Target, a WXG100 family type VII secretion target from Amycolatopsis: MDASPDGGTEAAATTFAARAQEATRNLYRQASGLDGGGGLGSAAEVSEVLASLRLLTENVGRSLPELGAWLERRMCAGDLPQREFDAITRSVFDAASALARAQNLTMQLSQELGAAEVASRELMA

Starting binder, a nanobody (VHH): QVQLVESGGGLVQAGGSLRLSCAASGSPISNLWVGWYRQAPGKQRDFLAVIFLFGGTYYADSVKGRFTISRDNAKNTAYLQMNSLKVEDTAVYYCAARDAFNRGYEYWGQGTQVTVSS

In silico complex, binder last:
Amino acid sequence: MDASPDGGTEAAATTFAARAQEATRNLYRQASGLDGGGGLGSAAEVSEVLASLRLLTENVGRSLPELGAWLERRMCAGDLPQREFDAITRSVFDAASALARAQNLTMQLSQELGAAEVASRELMA
Amino acid sequence: QVQLVESGGGLVQAGGSLRLSCAASGSPISNLWVGWYRQAPGKQRDFLAVIFLFGGTYYADSVKGRFTISRDNAKNTAYLQMNSLKVEDTAVYYCAARDAFNRGYEYWGQGTQVTVSS
């Protein structure tokens, strides 16, 4: 299952990642009141933002294994050396292992955002 | 600490099959790159196969189509299925692993002898 990157158009994955980065930056500006942001208006709004951030975190967590798998398969795209683990396999391992650890952290983050959402709903009563 | 224990080696006639096992402890095998290597007397150690964190596999040309690496997460064990064995496959076979959650360490098993007779 290979991604199909090319240089003829900007890769759709990078465009979506950039949009996510900008959207979350705008969330920070809105919530903090910076640059003309209005701040947050209610516990309900906070709860809705937390629910959306939980889903965002889950989607990040689903994407990380796909990136890791792509990197691992890319290592196999040509005739790799018939030798022990070498410097190039070490670099791919470092990247893939960091993505595996990051995926574990997104699970934990999603759980904590869920707990925050539940608790914030109590403020609406 | 990850510990690796190979088993399943032995004497087999050319054309036969063996399955080697690499039992891991200290970490879930799904957190490991697991590779198989072999070393014949007087030769350098040769890479054979690897199974990656996200399930992909890669094989040396000398064993493609004859050897298959796999893992069983429930048994915390990786396997090397070796078919169509040749006398030149005679060697000590080793498994090795790198742990995604204990960076900087490469772990090796003790080795298991495979002898292919004509």

The site is a largely helical face of the target, running from Pro65 to Asn104 and including a loop around Asp79. It mixes nonpolar residues such as Met75, Phe93 and Ala96 with charged ones such as Glu72 and Arg101. The nanobody meets it mainly through its three CDR loops. Numbering is sequential along each chain, not by an antibody scheme.

All structures here are models, so every effect on binding is a prediction, not a measurement. Each mutant is built on and compared with the template, the best design up to that point. Edits always name binder residues.

## Mutant 1: Phe101Tyr/Arg103Thr

The predicted call on Phe101Tyr/Arg103Thr is better binding. In CDR3, the binder's Arg103 sits against the target's Arg101, pairing two positive charges. Threonine removes that pairing and rests on the target's Phe93 instead. The binder's Tyr101 lies against the target's Arg101, as the phenylalanine did. Relief of repulsion is a plausible cause, but the edits come together and neither can take the credit. Both enter the template.

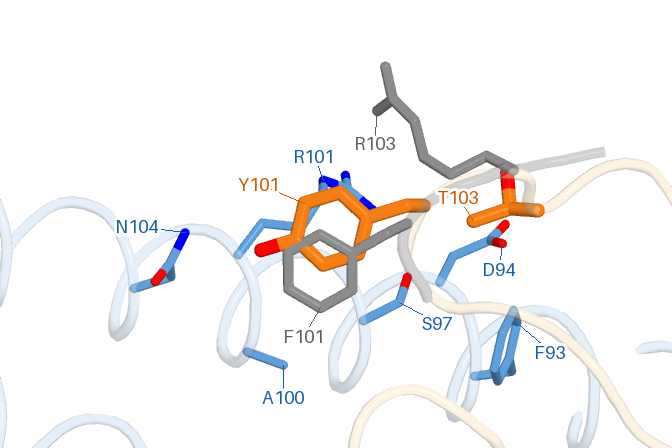
Phe101Tyr/Arg103Thr near the target's Phe93, Arg101 and Asn104, with old side chains gray, new ones orange and target residues blue. Each close-up shows one of several predicted models, with close polar atoms joined by dashes; the discussion ignores those that don't recur across predictions.

## Mutant 2: Leu53Pro/Arg98Asn

What Leu53Pro/Arg98Asn does is reduce predicted binding. Leu53 in CDR2 touches the target's Ala96 and Ser97 and makes a backbone hydrogen bond to its Glu72. Proline, which has no backbone NH to donate, loses that bond and keeps only the Ala96 contact. Asn98 in CDR3 still touches the target's Phe93, but lacks arginine's charge and reach. The pose shifts, and either edit could be responsible. Neither is kept.

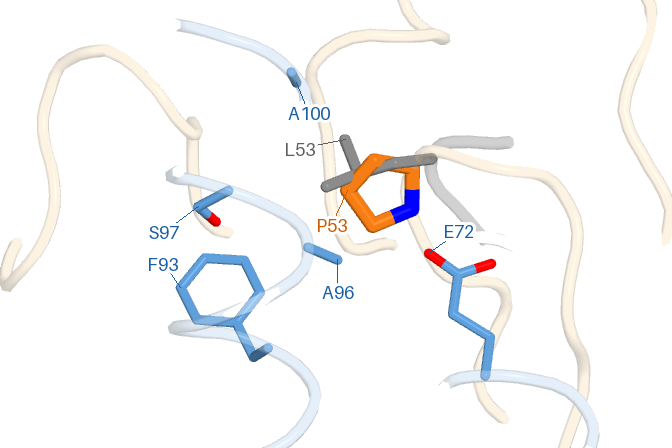
The Leu53Pro edit, with the target's Glu72, Ala96 and Ser97.

## Mutant 3: Trp33Arg

Carrying Trp33Arg, the binder is predicted to bind better than the template. Trp33 in CDR1 hydrogen-bonds to the target's Glu72 and covers its Met75, Thr89, Val92 and Phe93. Arginine retains only Phe93, so the local contacts do not explain the gain. However, the pose shifts: the binder's Phe52 reaches the target's Thr89 and Val92, and its Phe47 meets the target's Phe85. Removing the bulky indole may let these rings settle. Arg33 joins the template.

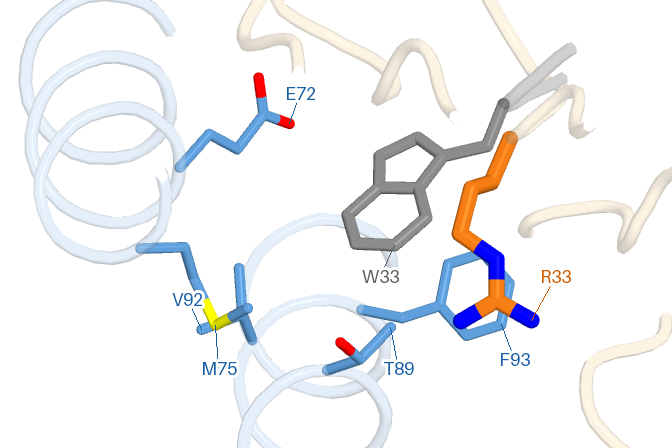
Trp33Arg beside the target's Glu72, Met75, Thr89, Val92 and Phe93.

## Mutant 4: Gly56Ala

The calculations indicate that Gly56Ala favors complex formation. Gly56 in CDR2 makes a backbone hydrogen bond to the target's Glu72, whereas alanine nestles against both Glu72 and Arg73. Farther away, framework residues Arg45 and Phe47 gain backbone hydrogen bonds to the target's Gln82, while some contacts with its Phe85 and Val92 lapse. The methyl group may fill a small gap or steady the loop. Ala56 is carried forward.

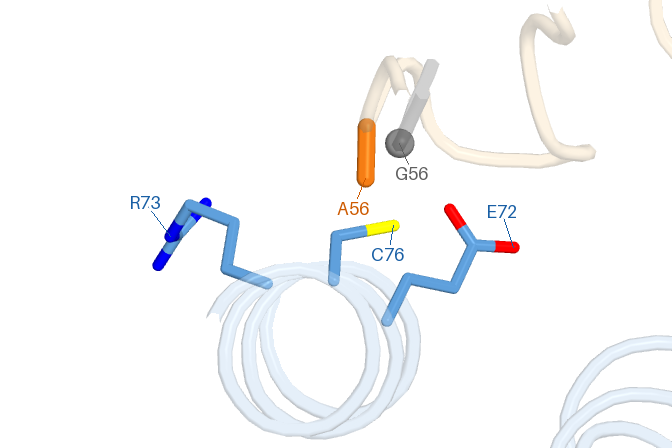
Gly56Ala with the target's Glu72, Arg73 and Cys76.

## Mutant 5: Tyr101Glu

For Tyr101Glu, the call is no real difference in predicted binding. The template's Tyr101 leans on the target's Arg101 and hydrogen-bonds to its Asn104. Glutamate keeps the first contact and loses the second. Despite the opposite charges, it forms no salt bridge with the arginine in the model. The template keeps tyrosine.

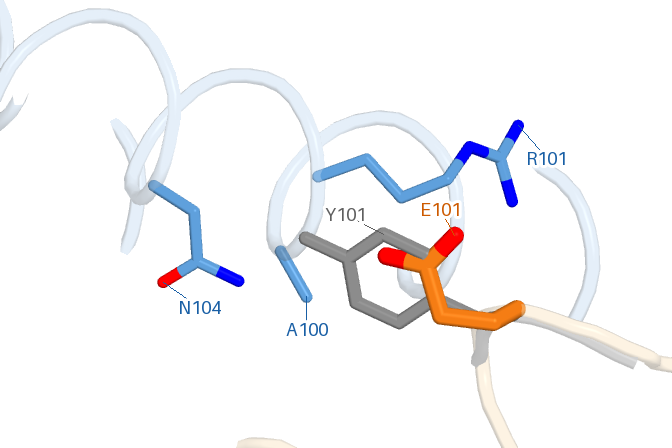
Tyr101Glu next to the target's Arg101 and Asn104.

## Mutant 6: Arg98Gly

What Arg98Gly does, basically, is cut predicted binding sharply. In the current template, Arg98 forms a salt bridge with the target's Asp86 and lies against its Phe93. Glycine makes no lasting contact, and the framework also lets go of the target's Gln82. Losing both a charge pair and packing probably accounts for the drop, and glycine may loosen CDR3 as well. Arg98 stays.

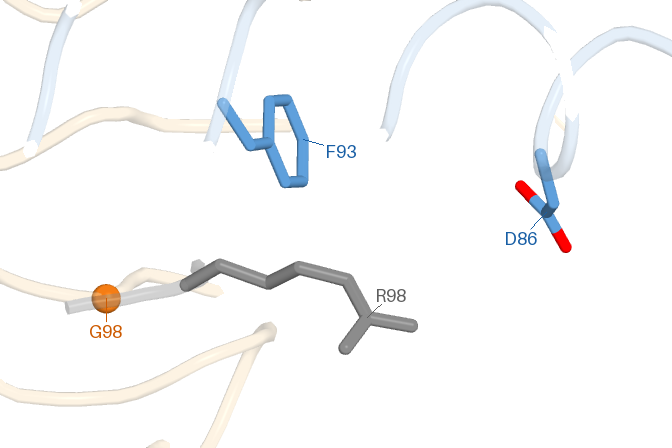
Arg98Gly with the target's Asp86 and Phe93.

## Mutant 7: Leu53Tyr

With Leu53Tyr, the binder is expected to bind far worse than the template. Tyrosine preserves leucine's backbone bond to the target's Glu72 and its contacts with Phe93, Ala96 and Ser97, and also reaches the target's Ala100. Nothing local explains so large a loss. The framework's hydrogen bonds to the target's Gln82 disappear, so the larger ring may seat the binder less well. Leucine is retained.

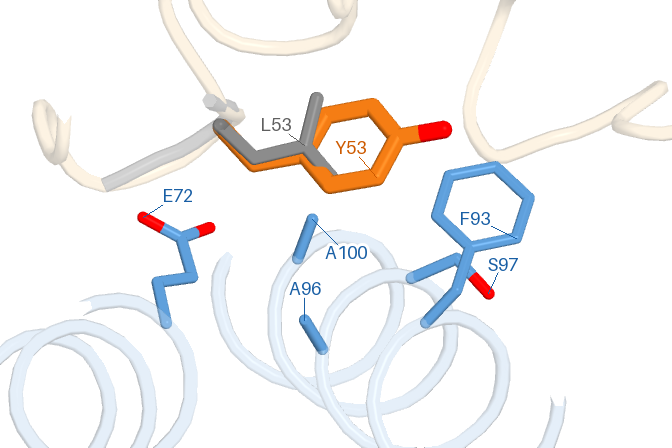
Leu53Tyr among the target's Glu72, Phe93, Ala96, Ser97 and Ala100.

## Mutant 8: Arg98Phe

The calculations indicate that Arg98Phe disfavors complex formation. The ring keeps arginine's contact with the target's Phe93 but cannot pair with its Asp86. The binder's Thr103 gains hydrogen bonds to the target's Arg90, while the framework loses the target's Gln82. The penalty is smaller than with glycine, which suggests that packing and charge both contribute here. The template is unchanged.

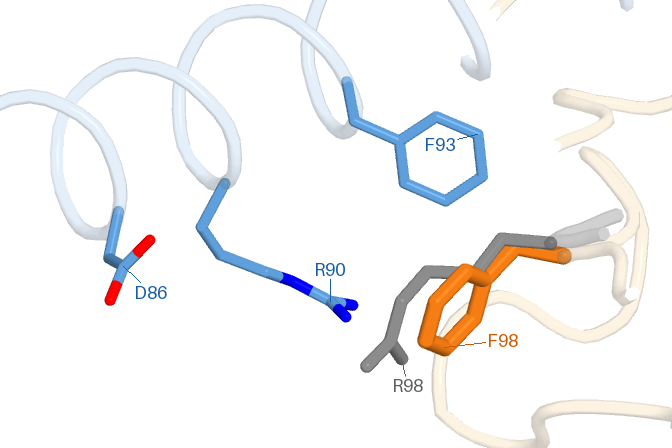
Arg98Phe near the target's Asp86, Arg90 and Phe93.

## Mutant 9: Phe52Ala

Phe52Ala gets a call of worse predicted binding. Phe52 in CDR2 spans the target's Glu72, Met75, Cys76, Phe85 and Thr89. Alanine reaches only Glu72, probably leaving a largely nonpolar patch uncovered, and the framework contacts with the target's Gln82 go too. The edit is dropped.

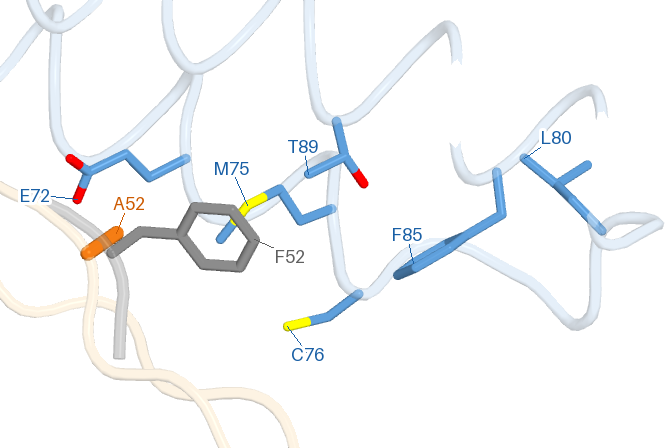
Phe52Ala facing the target's Glu72, Met75, Cys76, Phe85 and Thr89.

## Mutant 10: Phe52Met

The effect of Phe52Met is to lower predicted binding. Methionine touches the target's Glu72 and Met75 but misses Cys76, Phe85 and Thr89, and the framework's bonds to the target's Gln82 are lost. Together with the alanine result, this suggests that nonpolar character alone is insufficient and that the patch suits a broad ring. Phe52 remains.

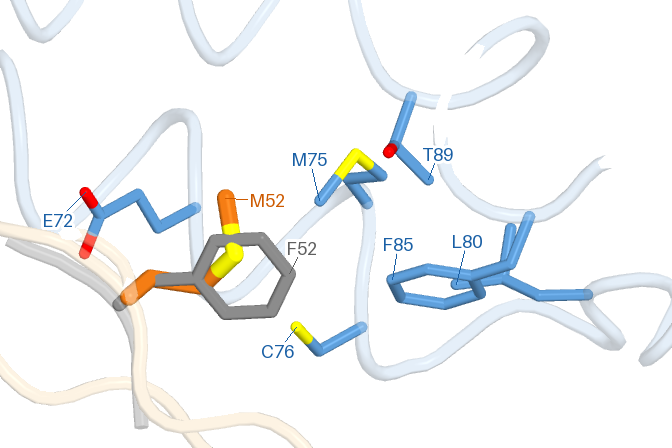
Phe52Met with the target's Glu72, Met75, Cys76, Phe85 and Thr89.

## Mutant 11: Asp99Asn/Thr103Arg

Carrying Asp99Asn/Thr103Arg, the binder is predicted to bind worse than the template. Its residue 99, in CDR3, only grazes the target's Phe93 before and after. Arg103 keeps threonine's Phe93 contact, adds the target's Ser97 and forms a salt bridge with its Asp94, but again brings positive charge near the target's Arg101. That repulsion would fit mutant 1, although losing the aspartate could equally be the cause. Neither edit is adopted.

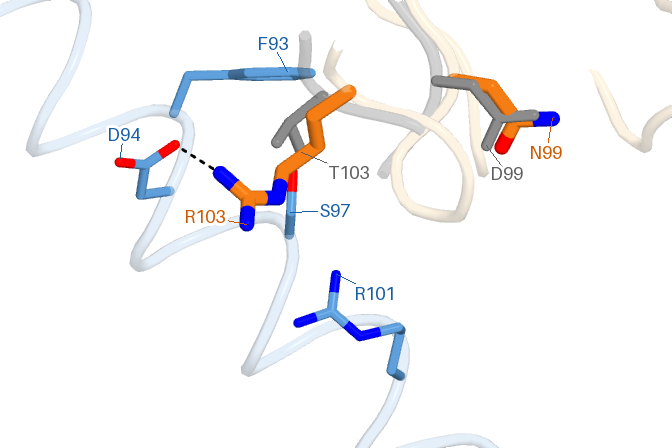
Asp99Asn/Thr103Arg near the target's Phe93, Asp94, Ser97 and Arg101.

## Mutant 12: Phe54Tyr

In the calculations, Phe54Tyr disfavors the complex. Phe54 in CDR2 lies in a pocket formed by the target's Pro65, Gly68, Ala69, Glu72, Ala96, Leu99 and Ala100. Tyrosine gains a hydrogen bond to the backbone of that Ala100 but stops packing against it and Leu99, and the framework releases the target's Gln82. A hydroxyl seems a poor match for this mostly nonpolar pocket, even with a bonding partner. The template keeps phenylalanine.

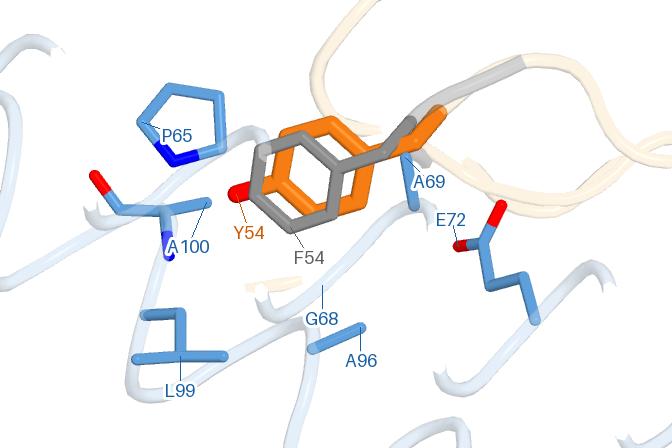
Phe54Tyr among the target's Pro65, Gly68, Ala69, Ala96, Leu99 and Ala100.

## Mutant 13: Tyr101Asn

The call on Tyr101Asn is predicted binding about level with the template. Like glutamate, asparagine stays against the target's Arg101 and gives up the hydrogen bond to its Asn104. Neither that bond nor the aromatic ring appears to matter much. Tyr101 stays in place.

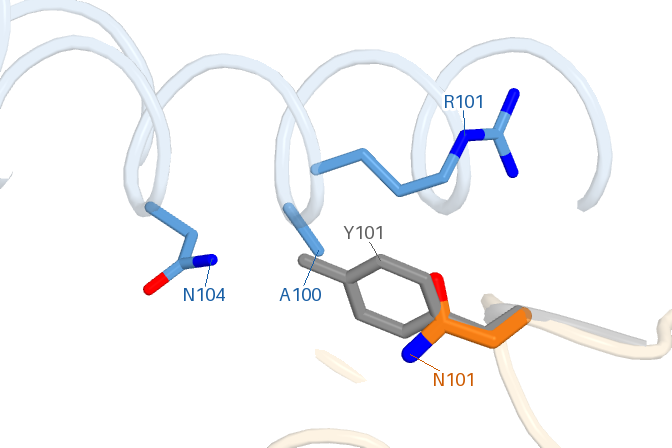
Tyr101Asn beside the target's Arg101 and Asn104.

## Mutant 14: Phe54Val

What Phe54Val does is greatly weaken predicted binding. Valine keeps the backbone bond to the target's Glu72, but its side chain touches only Ala69 and Glu72, leaving most of the pocket empty. The framework contacts with the target's Gln82 vanish again. The loss exceeds that with tyrosine, suggesting that filling the pocket matters even more than keeping it nonpolar. The edit is discarded.

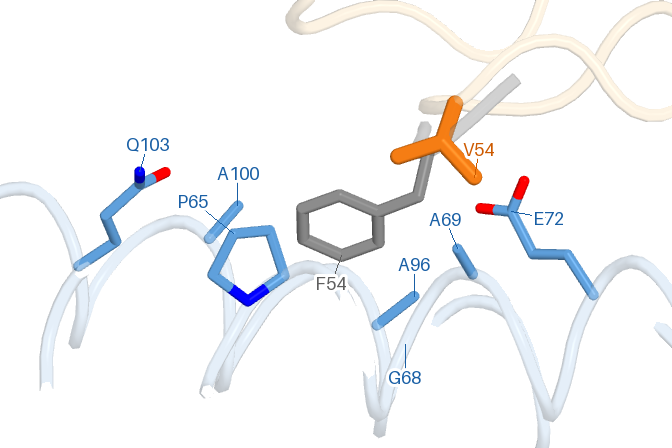
Phe54Val with the target's Pro65, Gly68, Ala69, Glu72, Ala96 and Ala100.

## Mutant 15: Asp99Ile

With Asp99Ile, the binder is expected to bind less well than the template. Both side chains merely brush the target's Phe93, so the contacts offer no explanation. Aspartate may support the shape or charge balance of CDR3, which also cautions against blaming mutant 11 on its arginine alone. Asp99 is retained.

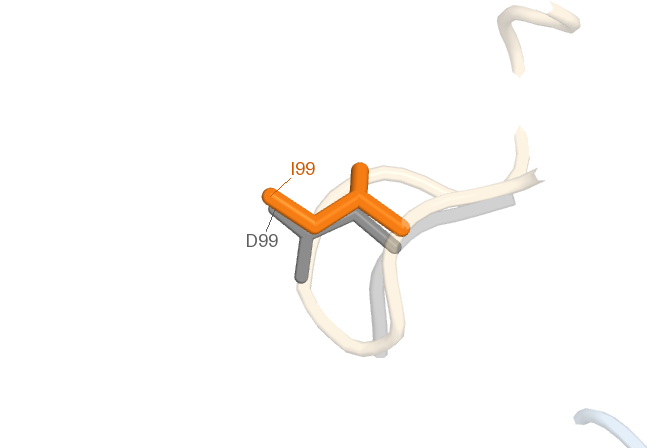
Asp99Ile, with no target residue close enough to be drawn.

## The resulting design

The best design overall is mutant 4, which carries Trp33Arg/Gly56Ala/Phe101Tyr/Arg103Thr. It is predicted to bind far better than the starting nanobody, and its interface is modelled with confidence.

Final binder: QVQLVESGGGLVQAGGSLRLSCAASGSPISNLRVGWYRQAPGKQRDFLAVIFLFGATYYADSVKGRFTISRDNAKNTAYLQMNSLKVEDTAVYYCAARDAYNTGYEYWGQGTQVTVSS

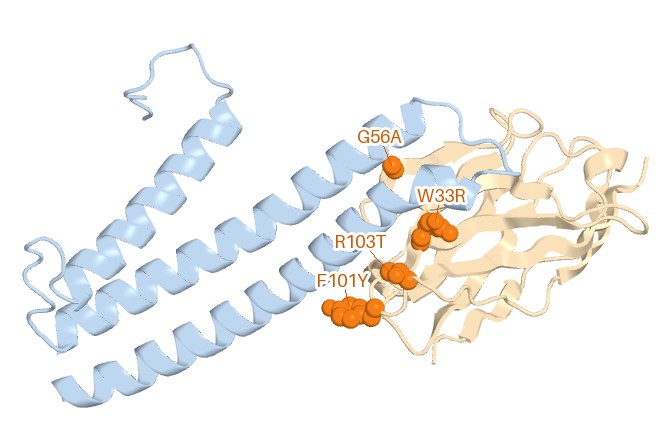
The whole final complex, with the target pale blue, the binder pale orange and side chains that differ from the start shown as orange spheres.

## What this target wants

The predictions favor a CDR2 that fits the helical face closely. Binder positions 52 and 54 suit phenylalanine, one covering the patch around the target's Met75 and Phe85, the other filling the pocket between its Gly68 and Leu99. Position 53 suits leucine, and position 56 prefers alanine to glycine. The backbone of this loop hydrogen-bonds to the target's Glu72.

Arginine is favored at binder positions 33 and 98. In the final model, both pair with the target's Asp86 and lie against its Phe93. The framework's bonds to the target's Gln82 vanish in many mutants with weaker predicted binding, so they may signal a well-seated pose, though no edit tests them directly. Binder position 101 tolerates tyrosine, glutamate or asparagine.

The predictions argue against smaller side chains at binder positions 52 and 54, tyrosine at 53 or 54, and replacing Arg98 or Asp99. They also lean toward threonine over arginine at 103, near the target's Arg101, although that edit is never tested alone.